Mutational study of a minibinder against an SMI1/KNR4 family protein

The target was an SMI1/KNR4 family protein from Bacteroidota.

Target sequence: MCFAVYIGTNEEQEIGEFVPEKTDIYFEHLTEEELEGLRPKFSNPYLYYVGSDTGCSCGLQFDSKNYNDPNEEINKKSPKRFLEFINQQTLKENLEFYCCWEGDWNDPIEEKIEIDIRTISLDKNYFGLKERQFILFKKQEKPLANKT

Starting binder sequence: PTLREELAQALRRLIAFLEQQAVELQRLRQRFRQRGFSPGRQRAVLRRFLRHTRFQFQKQVQIIIRIIERHQ

In silico complex, binder last:
Amino acid sequence: MCFAVYIGTNEEQEIGEFVPEKTDIYFEHLTEEELEGLRPKFSNPYLYYVGSDTGCSCGLQFDSKNYNDPNEEINKKSPKRFLEFINQQTLKENLEFYCCWEGDWNDPIEEKIEIDIRTISLDKNYFGLKERQFILFKKQEKPLANKT
Amino acid sequence: PTLREELAQALRRLIAFLEQQAVELQRLRQRFRQRGFSPGRQRAVLRRFLRHTRFQFQKQVQIIIRIIERHQ
């Protein structure tokens, strides 16, 4: 059973398909069934499914304890690209993120958290996918240390 | 490692993946019954599952191709 990751953005994103050896992440439009359950969860106007180089959202995960394992190097590409995407988006605006099991689109949000993407890294604390978790990635407004 | 060793390892991983996906399909069908998914929702979930299976399969085939290319 696969997790599904969805994002909400304020600007349209380019839709893509998996291309072997070239695709790290890609965005898809939601089906009518997905929109029915997911639209009310997001405040941003543009919603997308996020896929990875495994053909599903599960490849967006990475366990930071495996950072130095040579056998896990191939598994860093999609998570790294996804972090880069979130970082670029949050330079100018908030980014909304939601994870659920495939088909559970109508289930209520179980947890909402806010994250400054600058505190997340592959080698220390990369987040795992968690069922019914909504994450608001906050717009970057000030230095991480010593606010203001 | 030799070509034979790398290919054998990659093929075992591919077979294990396909066996896992067969088990996951059975779990999905049980979940559809337990959660009472409509036929339309079942089809949407199955379409996504099969597409994800195809993408993961294609990724593993690319690994095999790269193994062969490295030993040429």

All structures and effects on binding came from computed models, and none was measured.

1. The first step combined binder mutations R48I, I63K and R66A in helix 2. R48 had paired with target E34 and E102 and rested against Y49, R66 had paired with target E21, and I63 had no lasting partner. The variant ranked far worse than the starting design, which remained the reference. No reliable binding mode emerged, perhaps because arginines facing acidic residues had been removed.

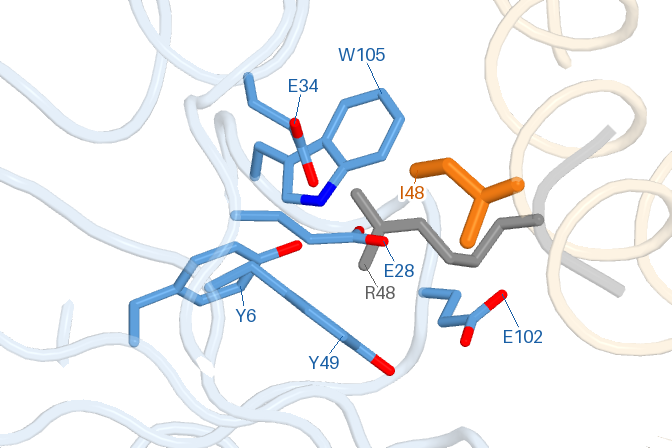
Binder R48I near target E34, Y49 and E102, with the old side chain in gray, the new one in orange and target residues in blue. Throughout, dashed lines are the polar contacts of just the one model drawn; only those that persist from model to model count as bonds in the text.

2. E24I and R31I in helix 1 were tried with H52Y in helix 2. E24 had hydrogen-bonded to the backbone of target M1, R31 had met target M1 and D104, and H52 had lain against target G55 and C56. Together they were predicted to diminish binding sharply. The model could not place the binder with confidence; isoleucine's inability to replace the polar bonds may have contributed.

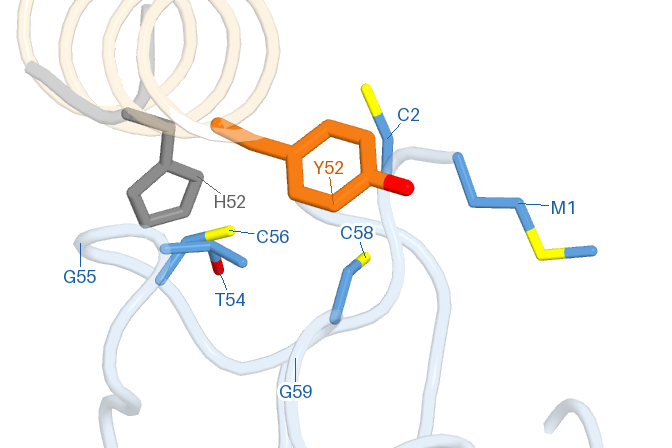
Binder H52Y near target T54, G55 and C56.

3. R35E and H52F altered a helix 1 arginine that had formed salt bridges with target D104 and D107, and the histidine beside target G55 and C56. This pair ranked worse. F52 lay against target T54 and C56, while E35 brought a negative charge close to D104. Repulsion was a plausible cause, although the mutations were not separated.

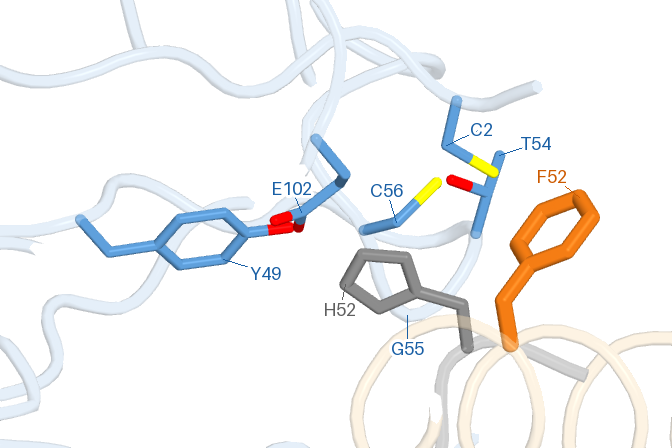
Binder H52F near target T54, G55 and C56.

4. R41L, R48F and H52W all fell in helix 2. R41 had hydrogen-bonded to the backbone of target G103 and leaned on W105, R48 had engaged target E34 and E102, and H52 had touched target G55 and C56. Predicted binding diminished greatly. With no dependable placement to inspect, lost charge and added bulk both remained possible explanations.

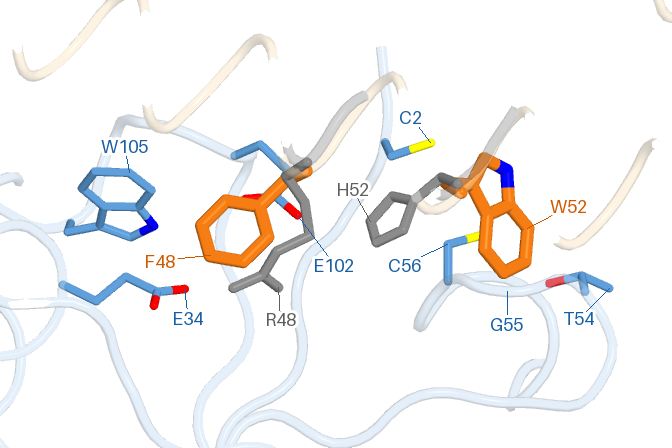
Binder R48F and H52W, overlaid on the earlier pose, near target E34, C56 and E102.

5. The next step joined R41M, R48Y and F55D. The arginines had reached target G103 and W105, and E34 and E102, respectively; F55 in helix 2 had nestled against target F18, Y26 and G55. The design ranked far below the reference, and its position on the target was uncertain. Tyrosine lacks arginine's charge, and aspartate would probably suit an aromatic patch poorly.

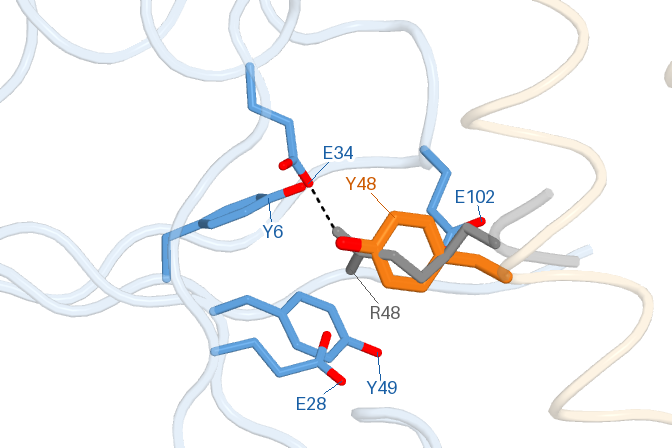
Binder R48Y near target E34, Y49 and E102.

6. R31E, F37Y and F55W changed the partner of target D104, a residue in the binder's connecting loop that touched target G103, and the ring beside target F18 and Y26. A large drop in binding was predicted. No trustworthy complex was obtained. The charge reversal near D104 was one suspect, but the larger rings could also have interfered.

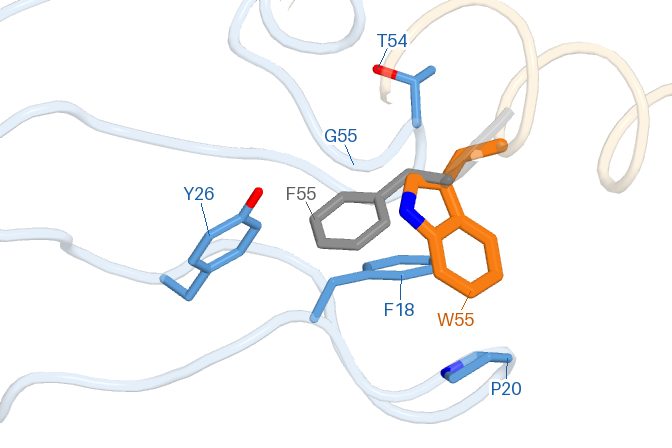
Binder F55W near target F18, P20 and Y26.

7. E24D, R48Q and K59F replaced the glutamate bonded to target M1, the arginine between target E34 and E102, and a helix 2 lysine that only grazed target F18 and D53. The combination ranked much worse, again without a credible binding mode. Every variant lacking R48 had fared this way, suggesting that its charge mattered, though each carried other mutations.

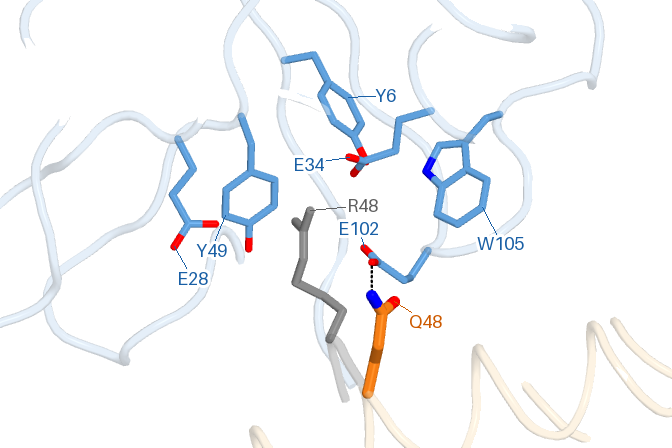
Binder R48Q near target E34, Y49 and E102.

8. R31K was tested alone, at the site that had touched target M1 and paired with D104. The ranking was essentially unchanged, and the starting design stayed the reference. Lysine kept the salt bridge and traded the M1 contact for a hydrogen bond to the backbone of target E102. Either positive side chain appeared to serve here.

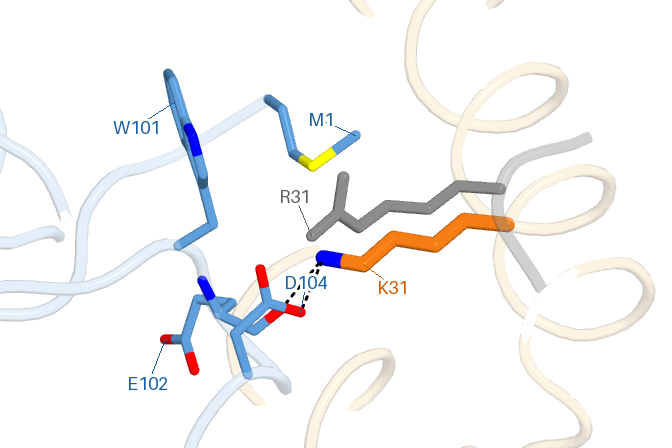
Binder R31K near target M1, E102 and D104.

9. V45I added a methyl group to a helix 2 residue lying against target E102 and W105. It was predicted to boost binding greatly, and the variant became the reference. I45 retained only the E102 contact, but the whole binder shifted. Binder R13 and R41 formed salt bridges with target D69 and E33, respectively, and binder F49 reached target C2, while R51 lost its pairing with target E28. The gain probably came from this reseating rather than from local packing alone.

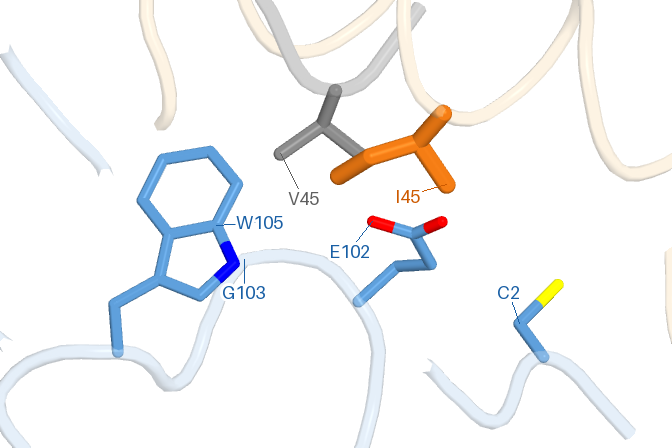
Binder V45I near target E102 and W105.

10. I63L exchanged isomers at a helix 2 position that, in the new pose, rested on target N71 and I74. The variant ranked far worse. Leucine held no persistent contact, and the binder moved again, losing its recent links to target D69 and C2. Isoleucine's branching close to the backbone may have fitted this surface in a way leucine could not.

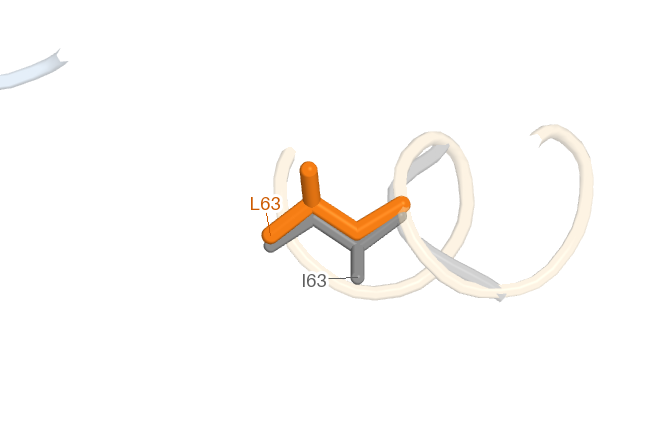
Binder I63L, with the old binder overlaid on the new pose and no target residue near enough to draw.

11. R31K was revisited together with R51N in helix 2. R31 had now been touching target W101 and pairing with D104, while R51 had lain across target F18 and G55. The pair ranked better and was carried forward in the reference. K31 bonded to target D104 and the E102 backbone, N51 stayed against G55, and binder R41 gained a hydrogen bond to target T31. The earlier neutrality of R31K hinted that the shorter residue at 51 helped, but that test had used a different pose.

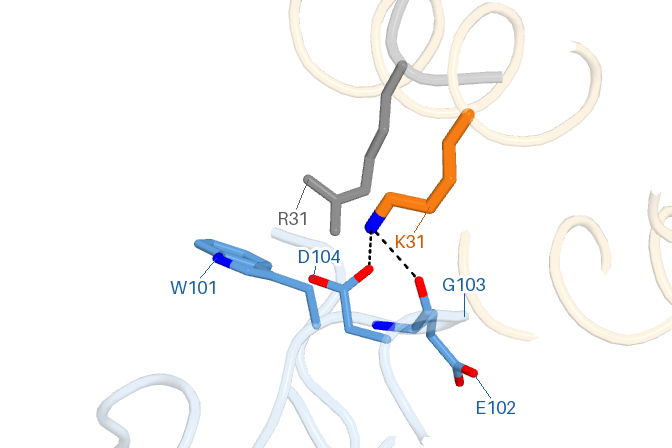
Binder R31K near target W101, E102 and D104.

12. H52F was paired with F55Q. H52 had hydrogen-bonded to target T54 and sat against T54, C56 and C58; F55 had covered target F18, P20 and T54. These mutations were predicted to diminish binding substantially. F52 preserved the packing and a backbone bond to T54 but lost the side-chain bond, and Q55 no longer reached P20. Binder R13 also released target D69 and E72. Glutamine was probably a poor substitute for a ring on the hydrophobic F18–P20 patch.

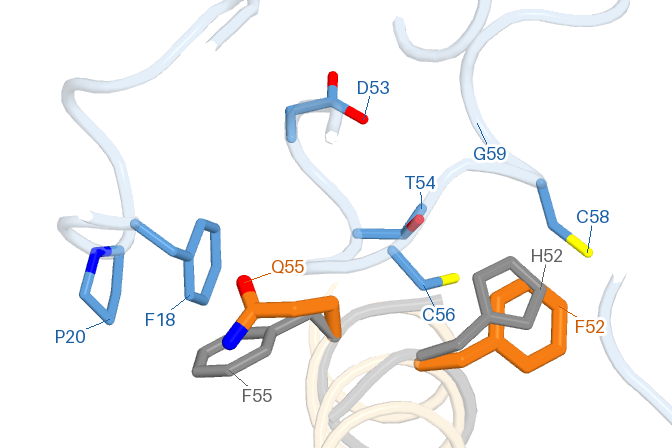
Binder H52F and F55Q near target F18, P20, T54 and C56.

13. R47L changed a helix 2 residue with no stable partner on the target. Predicted binding hardly moved, and the mutation was not kept. Leucine likewise found no partner, and the bond from binder R41 to target T31 disappeared. Position 47 seemed to contribute little in this design.

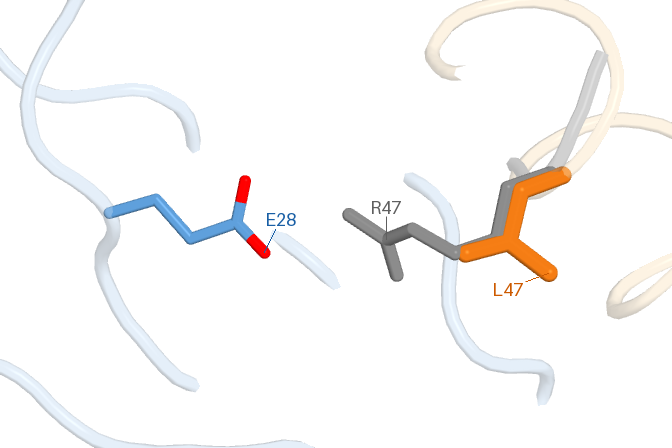
Binder R47L near target E28.

14. R13V in helix 1 and R70L near the end of helix 2 removed arginines that had engaged target D69 and E72, and target N71, respectively. The result ranked far worse. Neither replacement stayed in touch with the target, and binder H52 and F55 lost contacts with target T54 and F18. Losing peripheral polar anchors may have disturbed the centre, although the share of each mutation was unknown.

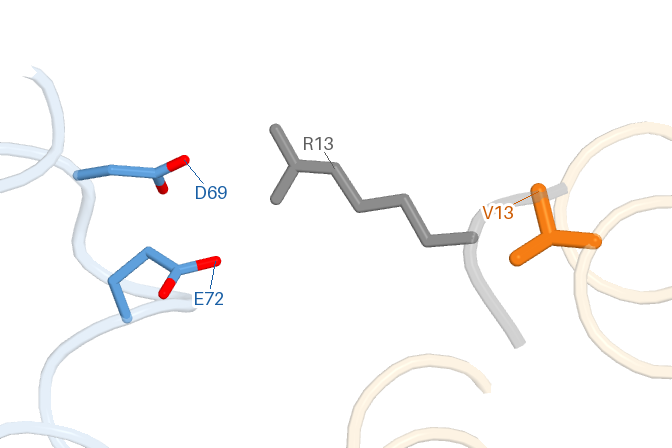
Binder R13V near target D69 and E72.

15. L28I and R35K in helix 1 accompanied F55Q. L28 had touched target C2, R35 had paired with target D104 and D107, and F55 had covered target F18, P20 and T54. The model predicted diminished binding. I28 added a contact with target W101, but K35 kept only D107 and Q55 again missed P20. This was consistent with a preference for phenylalanine at 55, without isolating it.

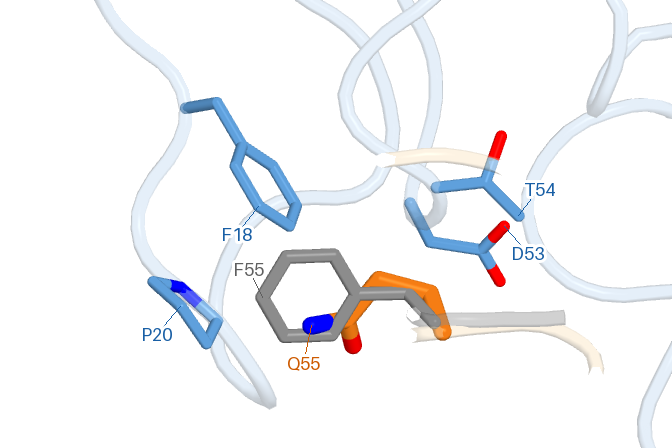
Binder F55Q near target F18, P20 and T54.

16. R41F replaced an arginine that had hydrogen-bonded to target T31, paired with E34 and lain against E33 and W105. It ranked level with the reference and was set aside. The ring rested on target T31, E34 and W105, so its packing may have offset the lost polar bonds. A positive charge appeared dispensable here.

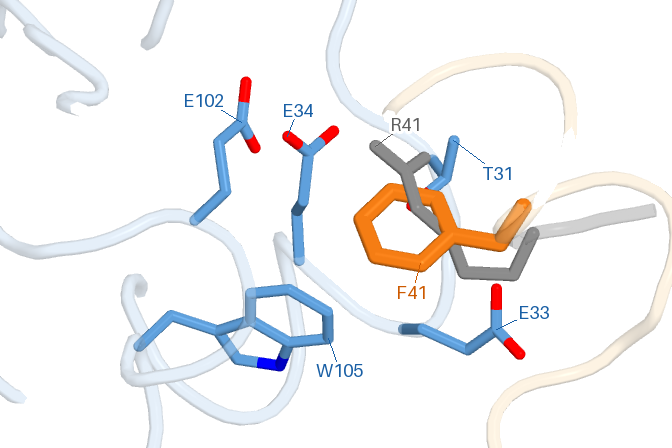
Binder R41F near target T31, E34 and W105.

17. E24F and N51Q altered residues that had touched target M1 and G55, respectively. No appreciable change in binding was predicted, so the reference stood. F24 remained against M1, while Q51 reached target F18 and hydrogen-bonded to the G55 backbone. Binder R48 lost its contact with target C56, and the gains and losses may have cancelled.

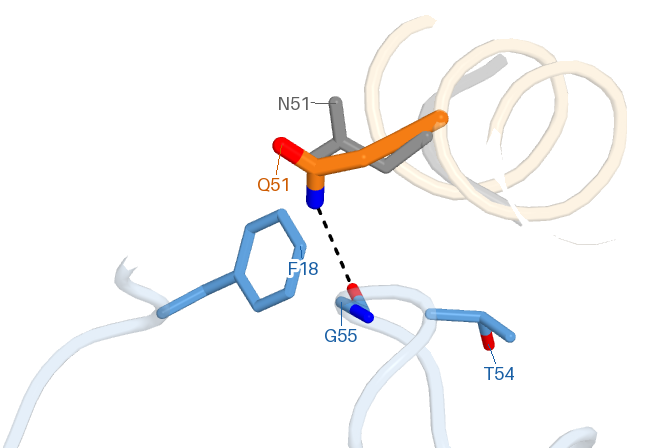
Binder N51Q near target F18 and G55.

18. H52F and F55Q were combined with F57V. H52 had engaged target T54, C56 and C58, and F55 target F18, P20 and T54; F57, also in helix 2, had no regular partner. This design ranked much worse. V57 stayed clear of the target, and the losses of step 12 recurred, including the P20 contact. Changing position 57 apparently did not compensate for them.

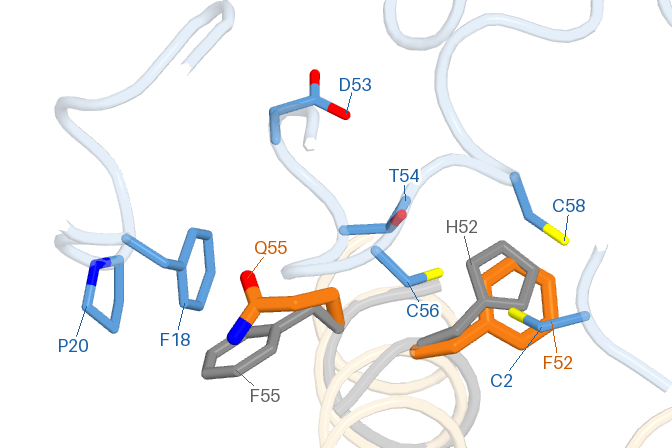
Binder H52F and F55Q near target F18, P20, T54 and C58.

19. R35K, R41S and H52F were introduced together. R35 had paired with target D104 and D107, R41 had spanned target T31, E33, E34 and W105, and H52 had engaged target T54, C56 and C58. The trio was predicted to boost binding and became the reference. S41 hydrogen-bonded to T31 and E33 while touching W105, F52 extended its packing to target C2, and binder S38 bonded to E33. K35 had no lasting partner, and binder R13 lost its salt bridges. Small polar contacts near E33 and broader packing at 52 may have outweighed these losses, but no mutation could be credited alone. The result also made F55Q the likelier liability in steps 12 and 18.

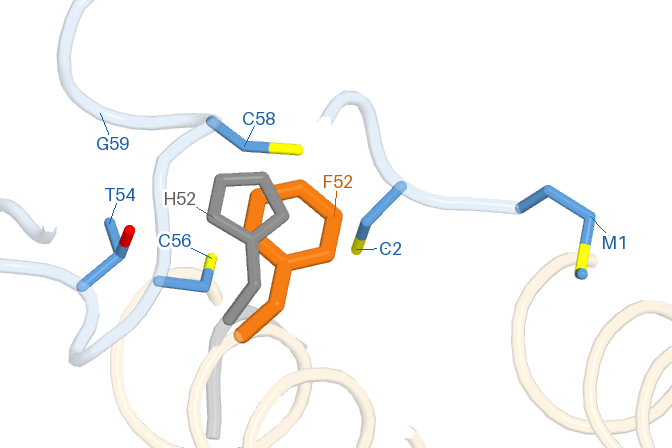
Binder H52F near target C2, T54, C56 and C58.

The best design was that of step 19, which carried R31K, R35K, R41S, V45I, R51N and H52F. It ranked far better than the starting design, and its interface was predicted with confidence.

Final binder sequence: PTLREELAQALRRLIAFLEQQAVELQRLRQKFRQKGFSPGSQRAILRRFLNFTRFQFQKQVQIIIRIIERHQ

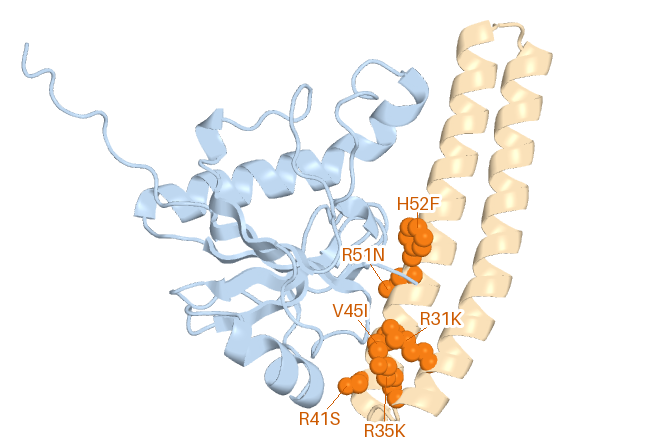
The final complex, with the target in pale blue, the binder in pale orange and side chains that differ from the start as orange spheres.

The predictions favored an interface carried mainly by helix 2. Isoleucine at binder position 45, against target E102 and W105, gave the clearest single gain, and isoleucine at 63, against target N71 and I74, was strongly preferred to leucine. Between them, the favored arrangement had R48 among target E28, E34 and E102, N51 against target G55, F52 over target C2, T54, C56 and C58, and F55 on target F18 and P20. Support for these central choices came from combined mutations and was less direct.

Around this core, the models favored a positive side chain at binder position 31 for target D104, and retained R70 beside target N71. Position 41 accepted arginine, phenylalanine or, in the best design, a serine bonded to target T31 and E33. The salt bridges of binder R13 and R35 were absent from that design and so appeared optional. The predictions argued for avoiding leucine at 63 and, more tentatively, acidic residues facing target D104, uncharged replacements at 48 and polar replacements at 55.